Shaping a nanobody against the DRBM domain of Spiroplasma citri ribonuclease 3

A phenylalanine on the target's first helix sat in the middle of this site, with a glutamate on one side and a leucine, isoleucine and tyrosine on the other. The target was the double-stranded RNA-binding domain (DRBM) of ribonuclease 3 from Spiroplasma citri. All structures and binding outcomes here were computed, not measured.

Target sequence: DYKTELQEFLQAGDARTLEYKLIKESQPLEGNRVLYTVVAEIGGIRYGEGCGYTHKEAEQLAARDALQKLAT

Starting nanobody, numbered sequentially: QVQLQESGGGLVQPGGSLRLSCAASGDISNINSMGWYRQAPGHQRELVAVKVFTTVTFYTESVKGRFTISRDNARKMVYLQMNSLKPEDTAVYYCNARTIYIGPGYIEIYNYWGQGTQVTVSS

Predicted complex (target, then binder):
């Protein structure tokens, strides 16, 4: 669970606000599905971005992207 | 504040294996991730593998399926098992540790590096 991992990764220092914000919805794709784009914000800074066919999936991928950028 | 000591490098034939070890000492309570980078002559240092605090790992594409990173938090150790080595894996391998401090409107990232250990895969 990348959202949990990111929250744990950010444990040090001052208390942090980790927020996930929906920033885009696609037009309907095959099967009438909509692709959602979500960003992970850390202390008001946009760090990770992810896309998925549910808000939950997009948030998980945004968390993974943030972890990769912060850890590498 | 953080000192890193690598070991386990050496000369090996293609297809061989090596295991790198890295010991962390000093002010190690706040380490957020540990990992390995490598640098070949004439190239920039590149990511090999990193393990974040709990279970998440990232690998550069060229080593996936051949290299495995592991971490022993109790002993403050990180390891890189390198299998099926190729001549293009020849490089100095550096242990890395990161600490990250987050406050209102800022993120500070501190990197600590070991001295490096040479891995040579000769044909």
């Amino acid at each position: 669970d990348y959202k949990t991992e990111l929250q744990e990764f950010l444990q040090a220092g001052d208390a942090r606000t980790l927020e996930y914000k929906l920033i885009k919805e696609s037009q309907p794709l095959e099967g009438n599905r909509v692709l959602y784009t979500v960003v992970a914000e850390i202390g008001g800074i946009r760090y990770g971005e992810g896309c998925g066919y549910t808000h939950k999936e997009a948030e998980q991928l945004a968390a993974r992207d943030a972890l990769q950028k912060l850890a590498t | 504040q953080v000192q890193l000591q690598e070991s386990g490098g050496g000369l090996v034939q293609p297809g061989g294996s090596l295991r790198l070890s890295c010991a962390a000492s000093g002010d190690i309570s706040n380490i957020n991730s540990m990992g390995w980078y490598r640098q070949a002559p004439g190239h920039q240092r590149e990511l090999v593998a990193v393990k974040v605090f709990t279970t998440v790992t990232f690998y550069t594409e060229s080593v996936k399926g051949r290299f495995t990173i592991s971490r022993d938090n109790a002993r403050k150790m990180v390891y890189l098992q390198m299998n099926s080595l190729k001549p293009e894996d020849t490089a100095v391998y550096y242990c890395n540790a990161r600490t990250i401090y987050i406050g209102p409107g800022y993120i500070e990232i501190y990197n600590y590096w070991g001295q490096g250990t040479q891995v040579t895969v000769s044909s």

Initially, the binder's Asn32, Val52 and Ile100 surrounded that phenylalanine, target Phe9. CDR2 reached target Glu5 and the last helix, CDR3 covered target Leu10, Ile42 and Tyr47, and framework and CDR residues shared the target's final residue, Thr72. Every swap below was in the binder, and each mutant was compared with the parent, meaning the best design so far.

1. The binder bearing T54G+F58H+I107G was predicted to underperform the parent badly. In CDR2, Thr54 had hydrogen-bonded to target Glu5, and Phe58 had rested on target Arg64, Leu67, Gln68 and Thr72. CDR3's Ile107 had covered target Ile42 and Tyr47. No reliable pose emerged, perhaps because three contact areas were disturbed together.

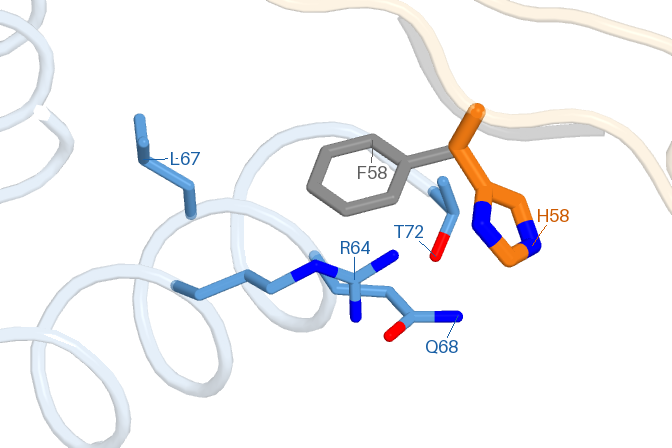
F58H overlaid on the parent's pose near Arg64, Leu67, Gln68 and Thr72, with the old side chain gray, the new one orange and target residues blue. Each close-up shows one of several predicted models, with close polar atoms joined by dashes; a bond that most other predictions lack is treated as absent in the text.

2. With F58I+G105S+I107L present, the modelled hold loosened sharply. The model could not place this mutant confidently. Isoleucine kept position 58 hydrophobic but lacked the flat ring, while serine may have restricted CDR3 where Gly105 had skimmed target Gly43 and Ile45.

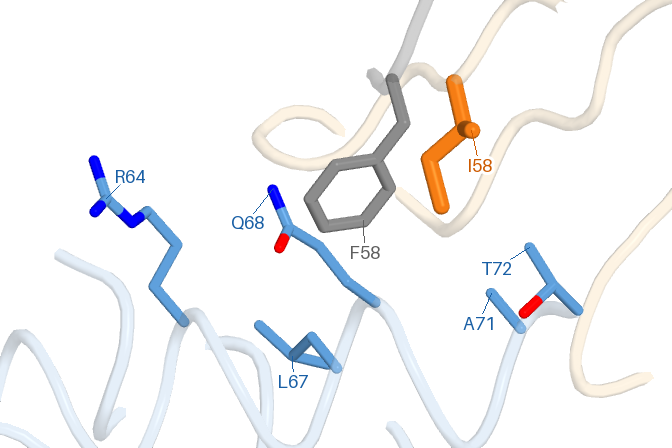
F58I beside target Arg64, Leu67, Gln68 and Thr72.

3. With S33D+V50R+F53D+T54I, the binder ranked far below the parent in predicted binding. Its pose was uncertain. Plausibly, arginine crowded target Thr72 where Val50 had fitted, and Asp53 was repelled by nearby target Glu8. Ile54 also lacked the hydroxyl for bonding to target Glu5.

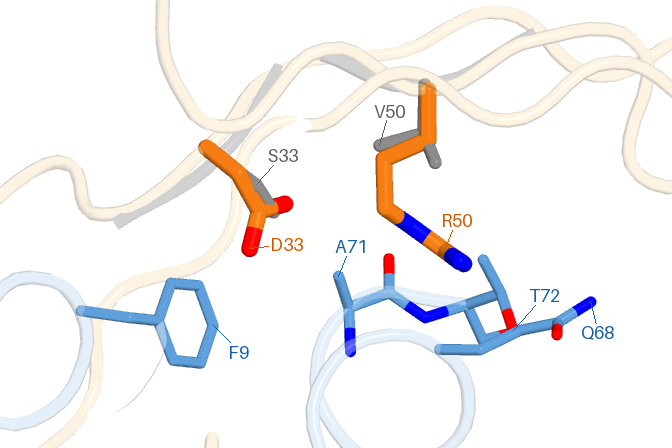
V50R and S33D overlaid on the parent's pose near target Phe9, Ala71 and Thr72.

4. The mutant carrying F53L+G103R+P104G+I107P outperformed the parent computationally and replaced it. Phe53 had only grazed target Glu8, whereas Leu53 lay against Glu5, Glu8 and Phe9. Pro107 kept target Tyr47 but gave up Ile42, and Arg103 made no lasting contact. Binder Gly105 gained a backbone hydrogen bond to target Tyr47, Ile102 reached target Asp14, and Tyr106 met target Ile45. Relocating the proline may have reshaped CDR3 favorably, though no swap was isolated.

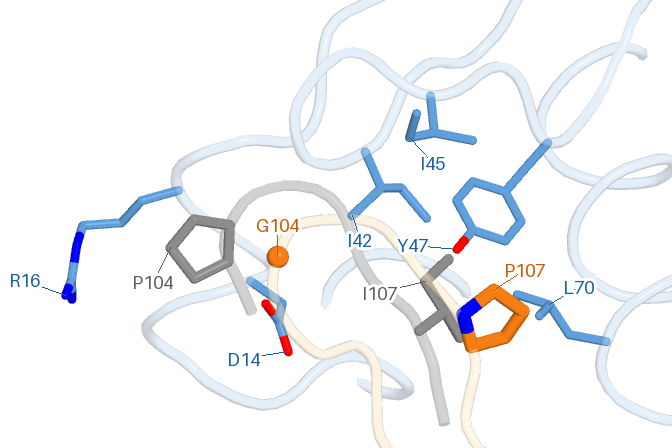
I107P and P104G near target Asp14, Ile42, Ile45 and Tyr47.

5. Given S33M+I102R, the predicted grip weakened greatly. No dependable pose remained. CDR3's Ile102 had nestled among target Leu10, Asp14 and Ile42, a largely hydrophobic spot that probably suited arginine poorly despite the aspartate. Methionine also added bulk in CDR1 beside target Ala71.

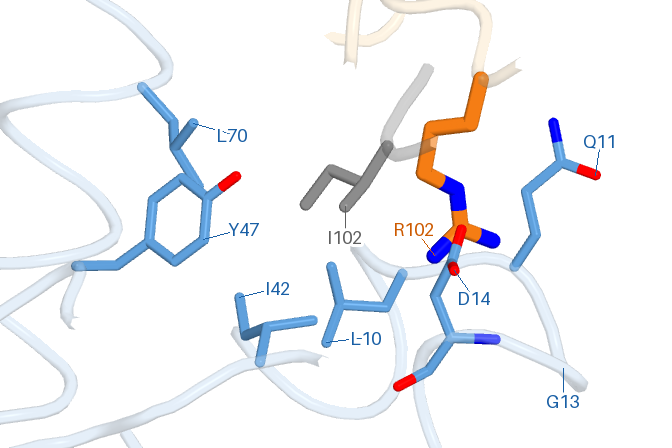
I102R overlaid on the parent's pose among target Leu10, Asp14 and Ile42.

6. With F58L+I102N, the binder was expected to fall far below the parent. The model settled on no clear pose. The swaps removed the ring from the target's last helix and put a polar amide by target Leu10 and Ile42, and either could have been costly.

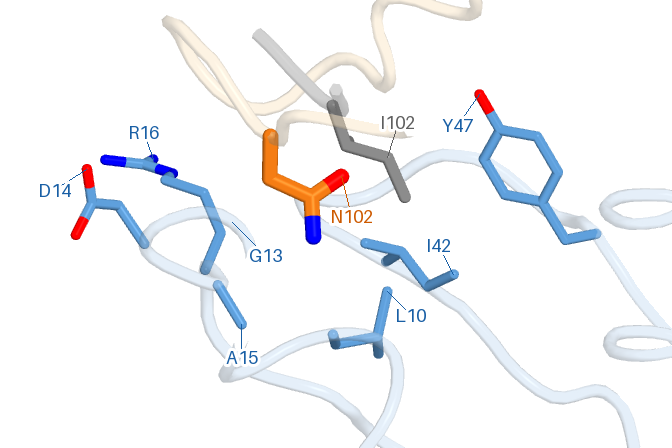
I102N near target Leu10, Asp14 and Ile42.

7. The binder bearing Y101L+Y106I performed like the parent in the prediction and was not kept. Leu101 brushed target Gln11, as the tyrosine had. Ile106 only skimmed target Ile45 and Tyr47, where Tyr106 had leaned on Ile45, while binder Ile102 picked up target Leu70. Neither CDR3 ring appeared essential.

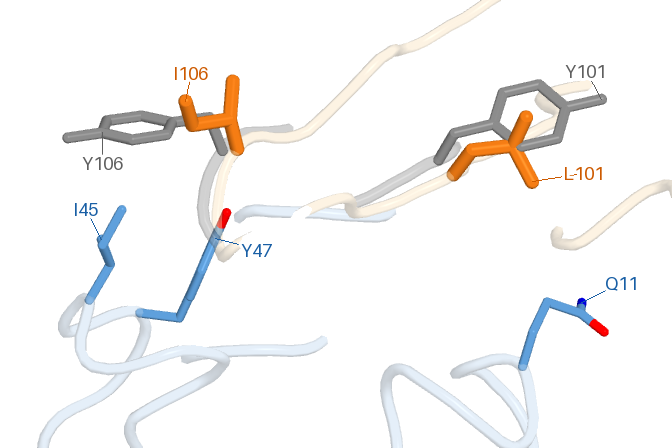
Y106I and Y101L with target Gln11, Ile45 and Tyr47.

8. Once T55D+F58Y was present, the computed hold slackened drastically. No trustworthy pose was found. Aspartate put a negative charge where Thr55 had hydrogen-bonded to target Glu5, suggesting repulsion, and tyrosine added a hydroxyl that the target's last helix may not have accommodated.

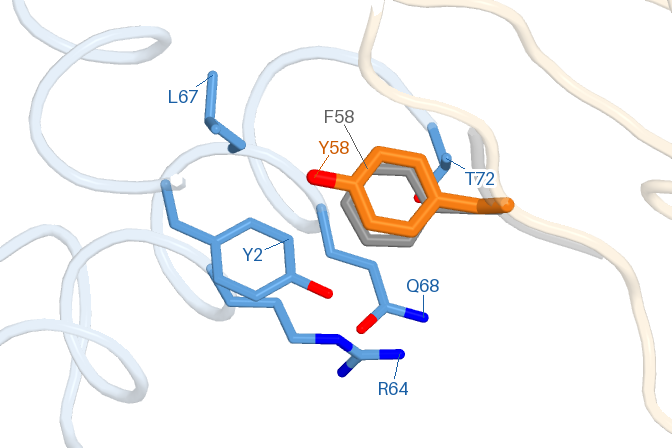
F58Y overlaid on the parent's pose near target Arg64, Leu67, Gln68 and Thr72.

9. With N32M+L53K+I102M, the binder likely ranked below the parent. Met32 touched more of the target (Phe9, Leu67, Leu70 and Ala71) but lost Asn32's hydrogen bond to the Phe9 backbone. Lys53 retained only target Glu5, and Met102 traded target Asp14 for Gly13. Binder Val50 and Val52 came away from target Thr72 and Phe9, so the longer side chains may have unseated their neighbors.

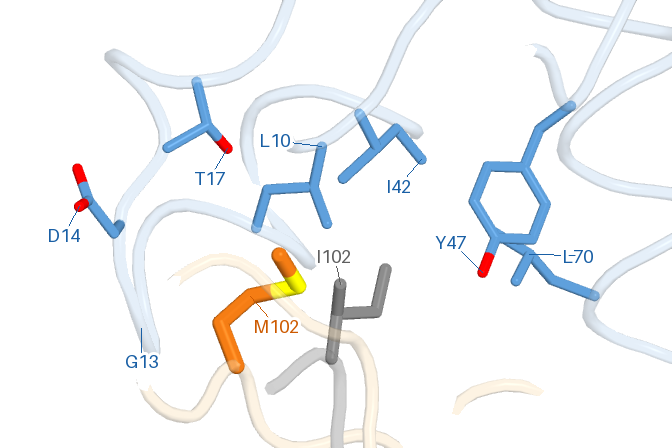
I102M among target Leu10, Gly13, Asp14 and Ile42.

10. The mutant carrying S33V+F58L+Y106R was predicted to underperform the parent. Val33 settled against target Phe9 and Ala71, where serine had hardly reached Ala71. However, Leu58 kept only target Gln68, and Arg106 left target Ile45. Binder Tyr37, Leu47 and Val50 all lost target Thr72, suggesting that the Phe58 ring had helped seat this side.

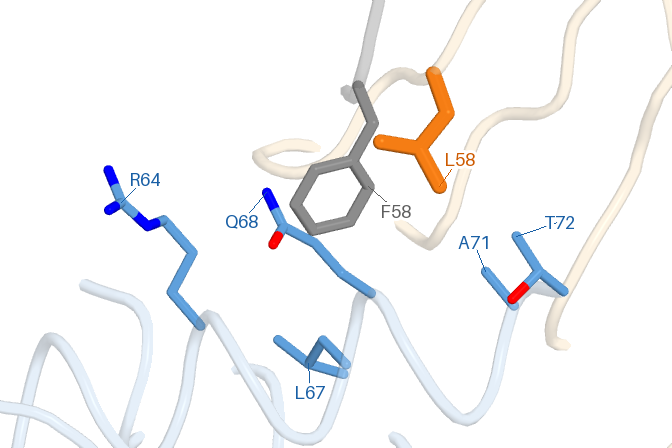
F58L facing target Arg64, Leu67, Gln68 and Thr72.

11. With S33W+L53H+G105W+Y106F in place, the expected hold became far looser. The pose was unresolved. Tryptophans replaced two small residues, Ser33 beside target Ala71 and Gly105 bonded through its backbone to target Tyr47, so crowding was a plausible cause.

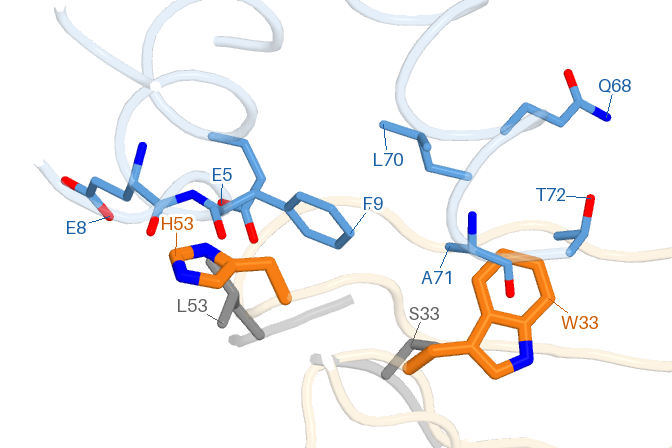
L53H and S33W overlaid on the parent's pose near target Glu5, Glu8, Phe9 and Ala71.

12. With F58H+R98L+P107M, predicted binding fell far below the parent's. No convincing pose appeared. Besides changing the ring at 58 and the proline against target Tyr47, this mutant removed CDR3's Arg98, whose hydrogen bond to the target Leu70 backbone a leucine side chain could not make.

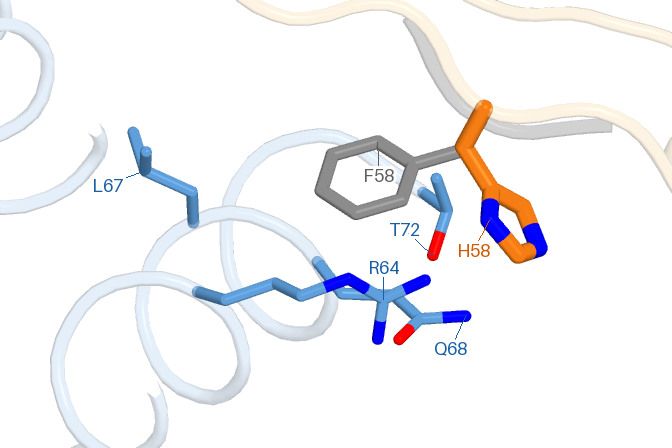
F58H overlaid on the parent's pose by target Arg64, Leu67, Gln68 and Thr72.

13. The binder bearing N30S+R98K+I100V roughly matched the parent in the model, so the parent stayed. Lys98 lost the hydrogen bond to target Leu70 but still lay against Ala71 and Thr72, making that bond look dispensable. Val100 kept target Phe9 and exchanged Leu70 for Leu10. Position 30 had no stable contact either way.

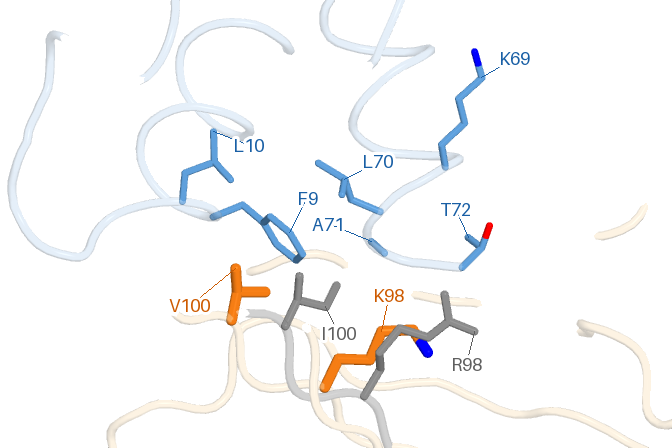
R98K and I100V near target Phe9, Leu10, Leu70, Ala71 and Thr72.

14. Given L53S+Y106I, the predicted hold tightened, and this mutant became the parent. Ser53 replaced leucine's packing with a hydrogen bond to target Glu5, while Ile106 again only skimmed target Ile45 and Tyr47. Because Y106I had been part of a neutral pair in mutant 7, the small hydroxyl donor was the likelier contributor, though it was never tested alone.

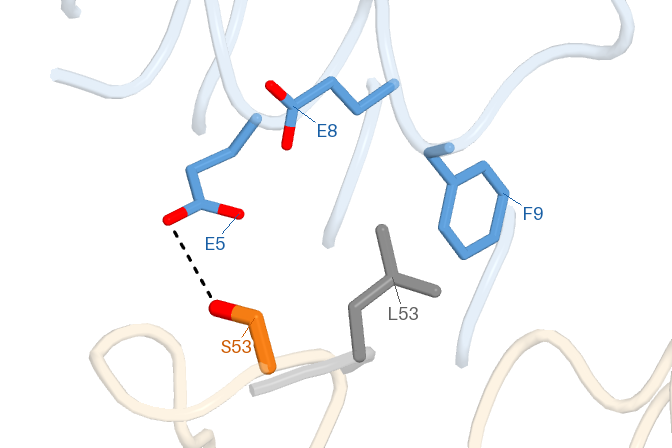
L53S beside target Glu5, Glu8 and Phe9.

15. With F58Y+Y101W+G105R, the binder ranked far below the parent in modelled binding. Tyr58 kept only target Thr72, which binder Tyr37 and Val50 lost. Arg105 forfeited glycine's backbone hydrogen bond to target Tyr47, while Trp101 still rested on target Gln11. The lost contacts pointed toward positions 58 and 105.

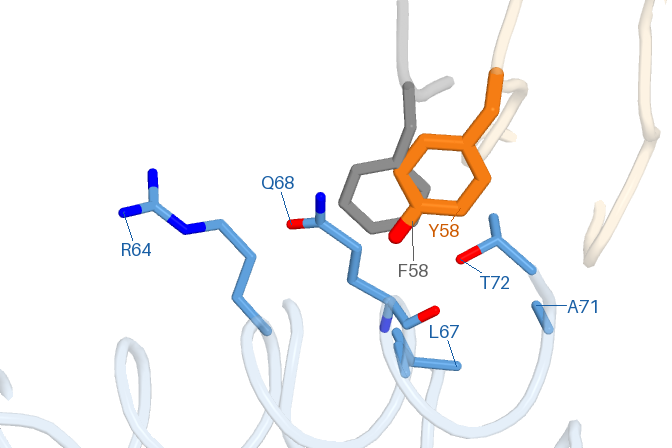
F58Y alongside target Arg64, Leu67, Gln68 and Thr72.

16. The mutant carrying S33V+I100V+Y101R was predicted to outperform the parent and took its place. Val33 again met target Phe9 and Ala71, this time with Phe58 retained. Val100 preserved contact with target Phe9 and Leu70, and Arg101 left target Gln11. Snugger packing around Phe9 may have helped, but binder Asn32 and Ile102 each lost a hydrogen bond, so the contacts explained the gain only partly.

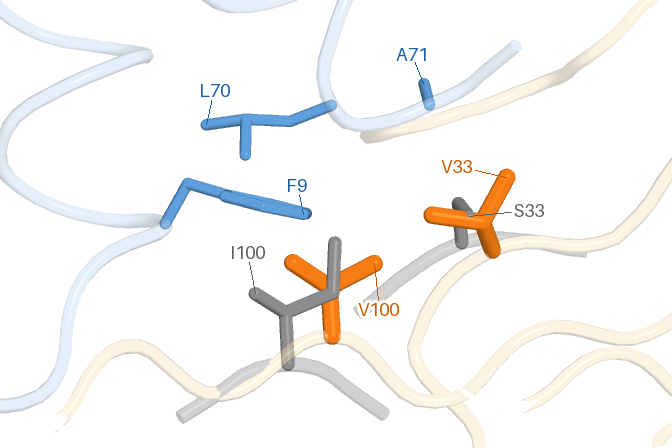
I100V and S33V around target Phe9, Leu70 and Ala71.

17. With T55K+R98K+Y110D present, the computed hold stayed about level, and the parent was retained. Lys55 lay against target Glu5 without threonine's hydrogen bond, perhaps compensating through its opposite charge. Lys98 lost the bonds to the target Leu70 and Thr72 backbones but kept its packing. Position 110 stayed off the interface.

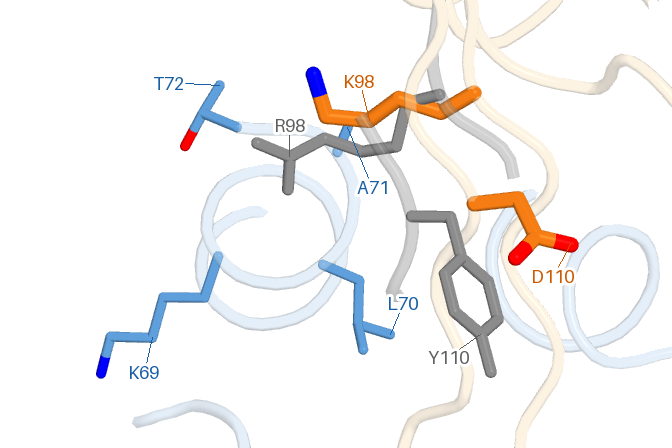
R98K and Y110D, with target Leu70, Ala71 and Thr72.

The best design was mutant 16, which differed from the start by S33V+F53S+I100V+Y101R+G103R+P104G+Y106I+I107P. Its predicted binding was far better than the start's, with moderate confidence in the interface.

Final sequence: QVQLQESGGGLVQPGGSLRLSCAASGDISNINVMGWYRQAPGHQRELVAVKVSTTVTFYTESVKGRFTISRDNARKMVYLQMNSLKPEDTAVYYCNARTVRIRGGIPEIYNYWGQGTQVTVSS

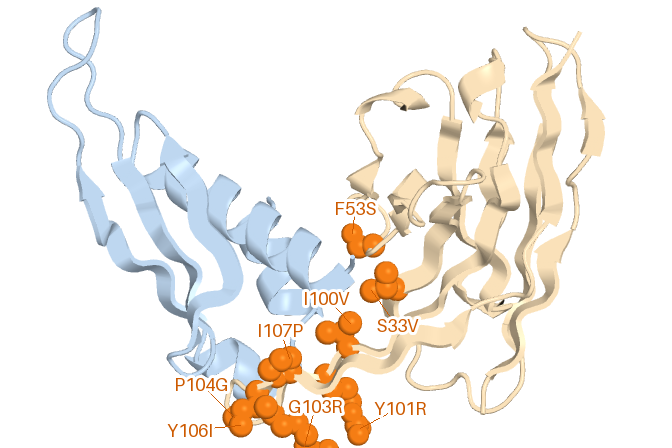
The final complex, with the target pale blue, the binder pale orange and side chains differing from the start as orange spheres.

Overall, the predictions favored compact hydrophobic residues at binder positions 33, 52 and 100 around target Phe9, and small hydroxyl donors at 53 and 55 facing target Glu5. They favored Phe58 on the last helix and Ile102 against target Leu10 and Ile42. Binder Tyr37, Leu47, Val50 and Arg98 enclosed target Thr72, with lysine tolerated at 98. In CDR3, Gly104 and Gly105 offered backbone hydrogen bonds to target Asp14, while Gly105 and Pro107 engaged target Tyr47.

The things to avoid were acidic residues facing target Glu5 and Glu8, bulk at binder position 33, polar residues at 102, and any of the tested replacements for Phe58 or Gly105. All appeared only in mutants predicted to bind worse, though always alongside other swaps, so individual blame remained an inference.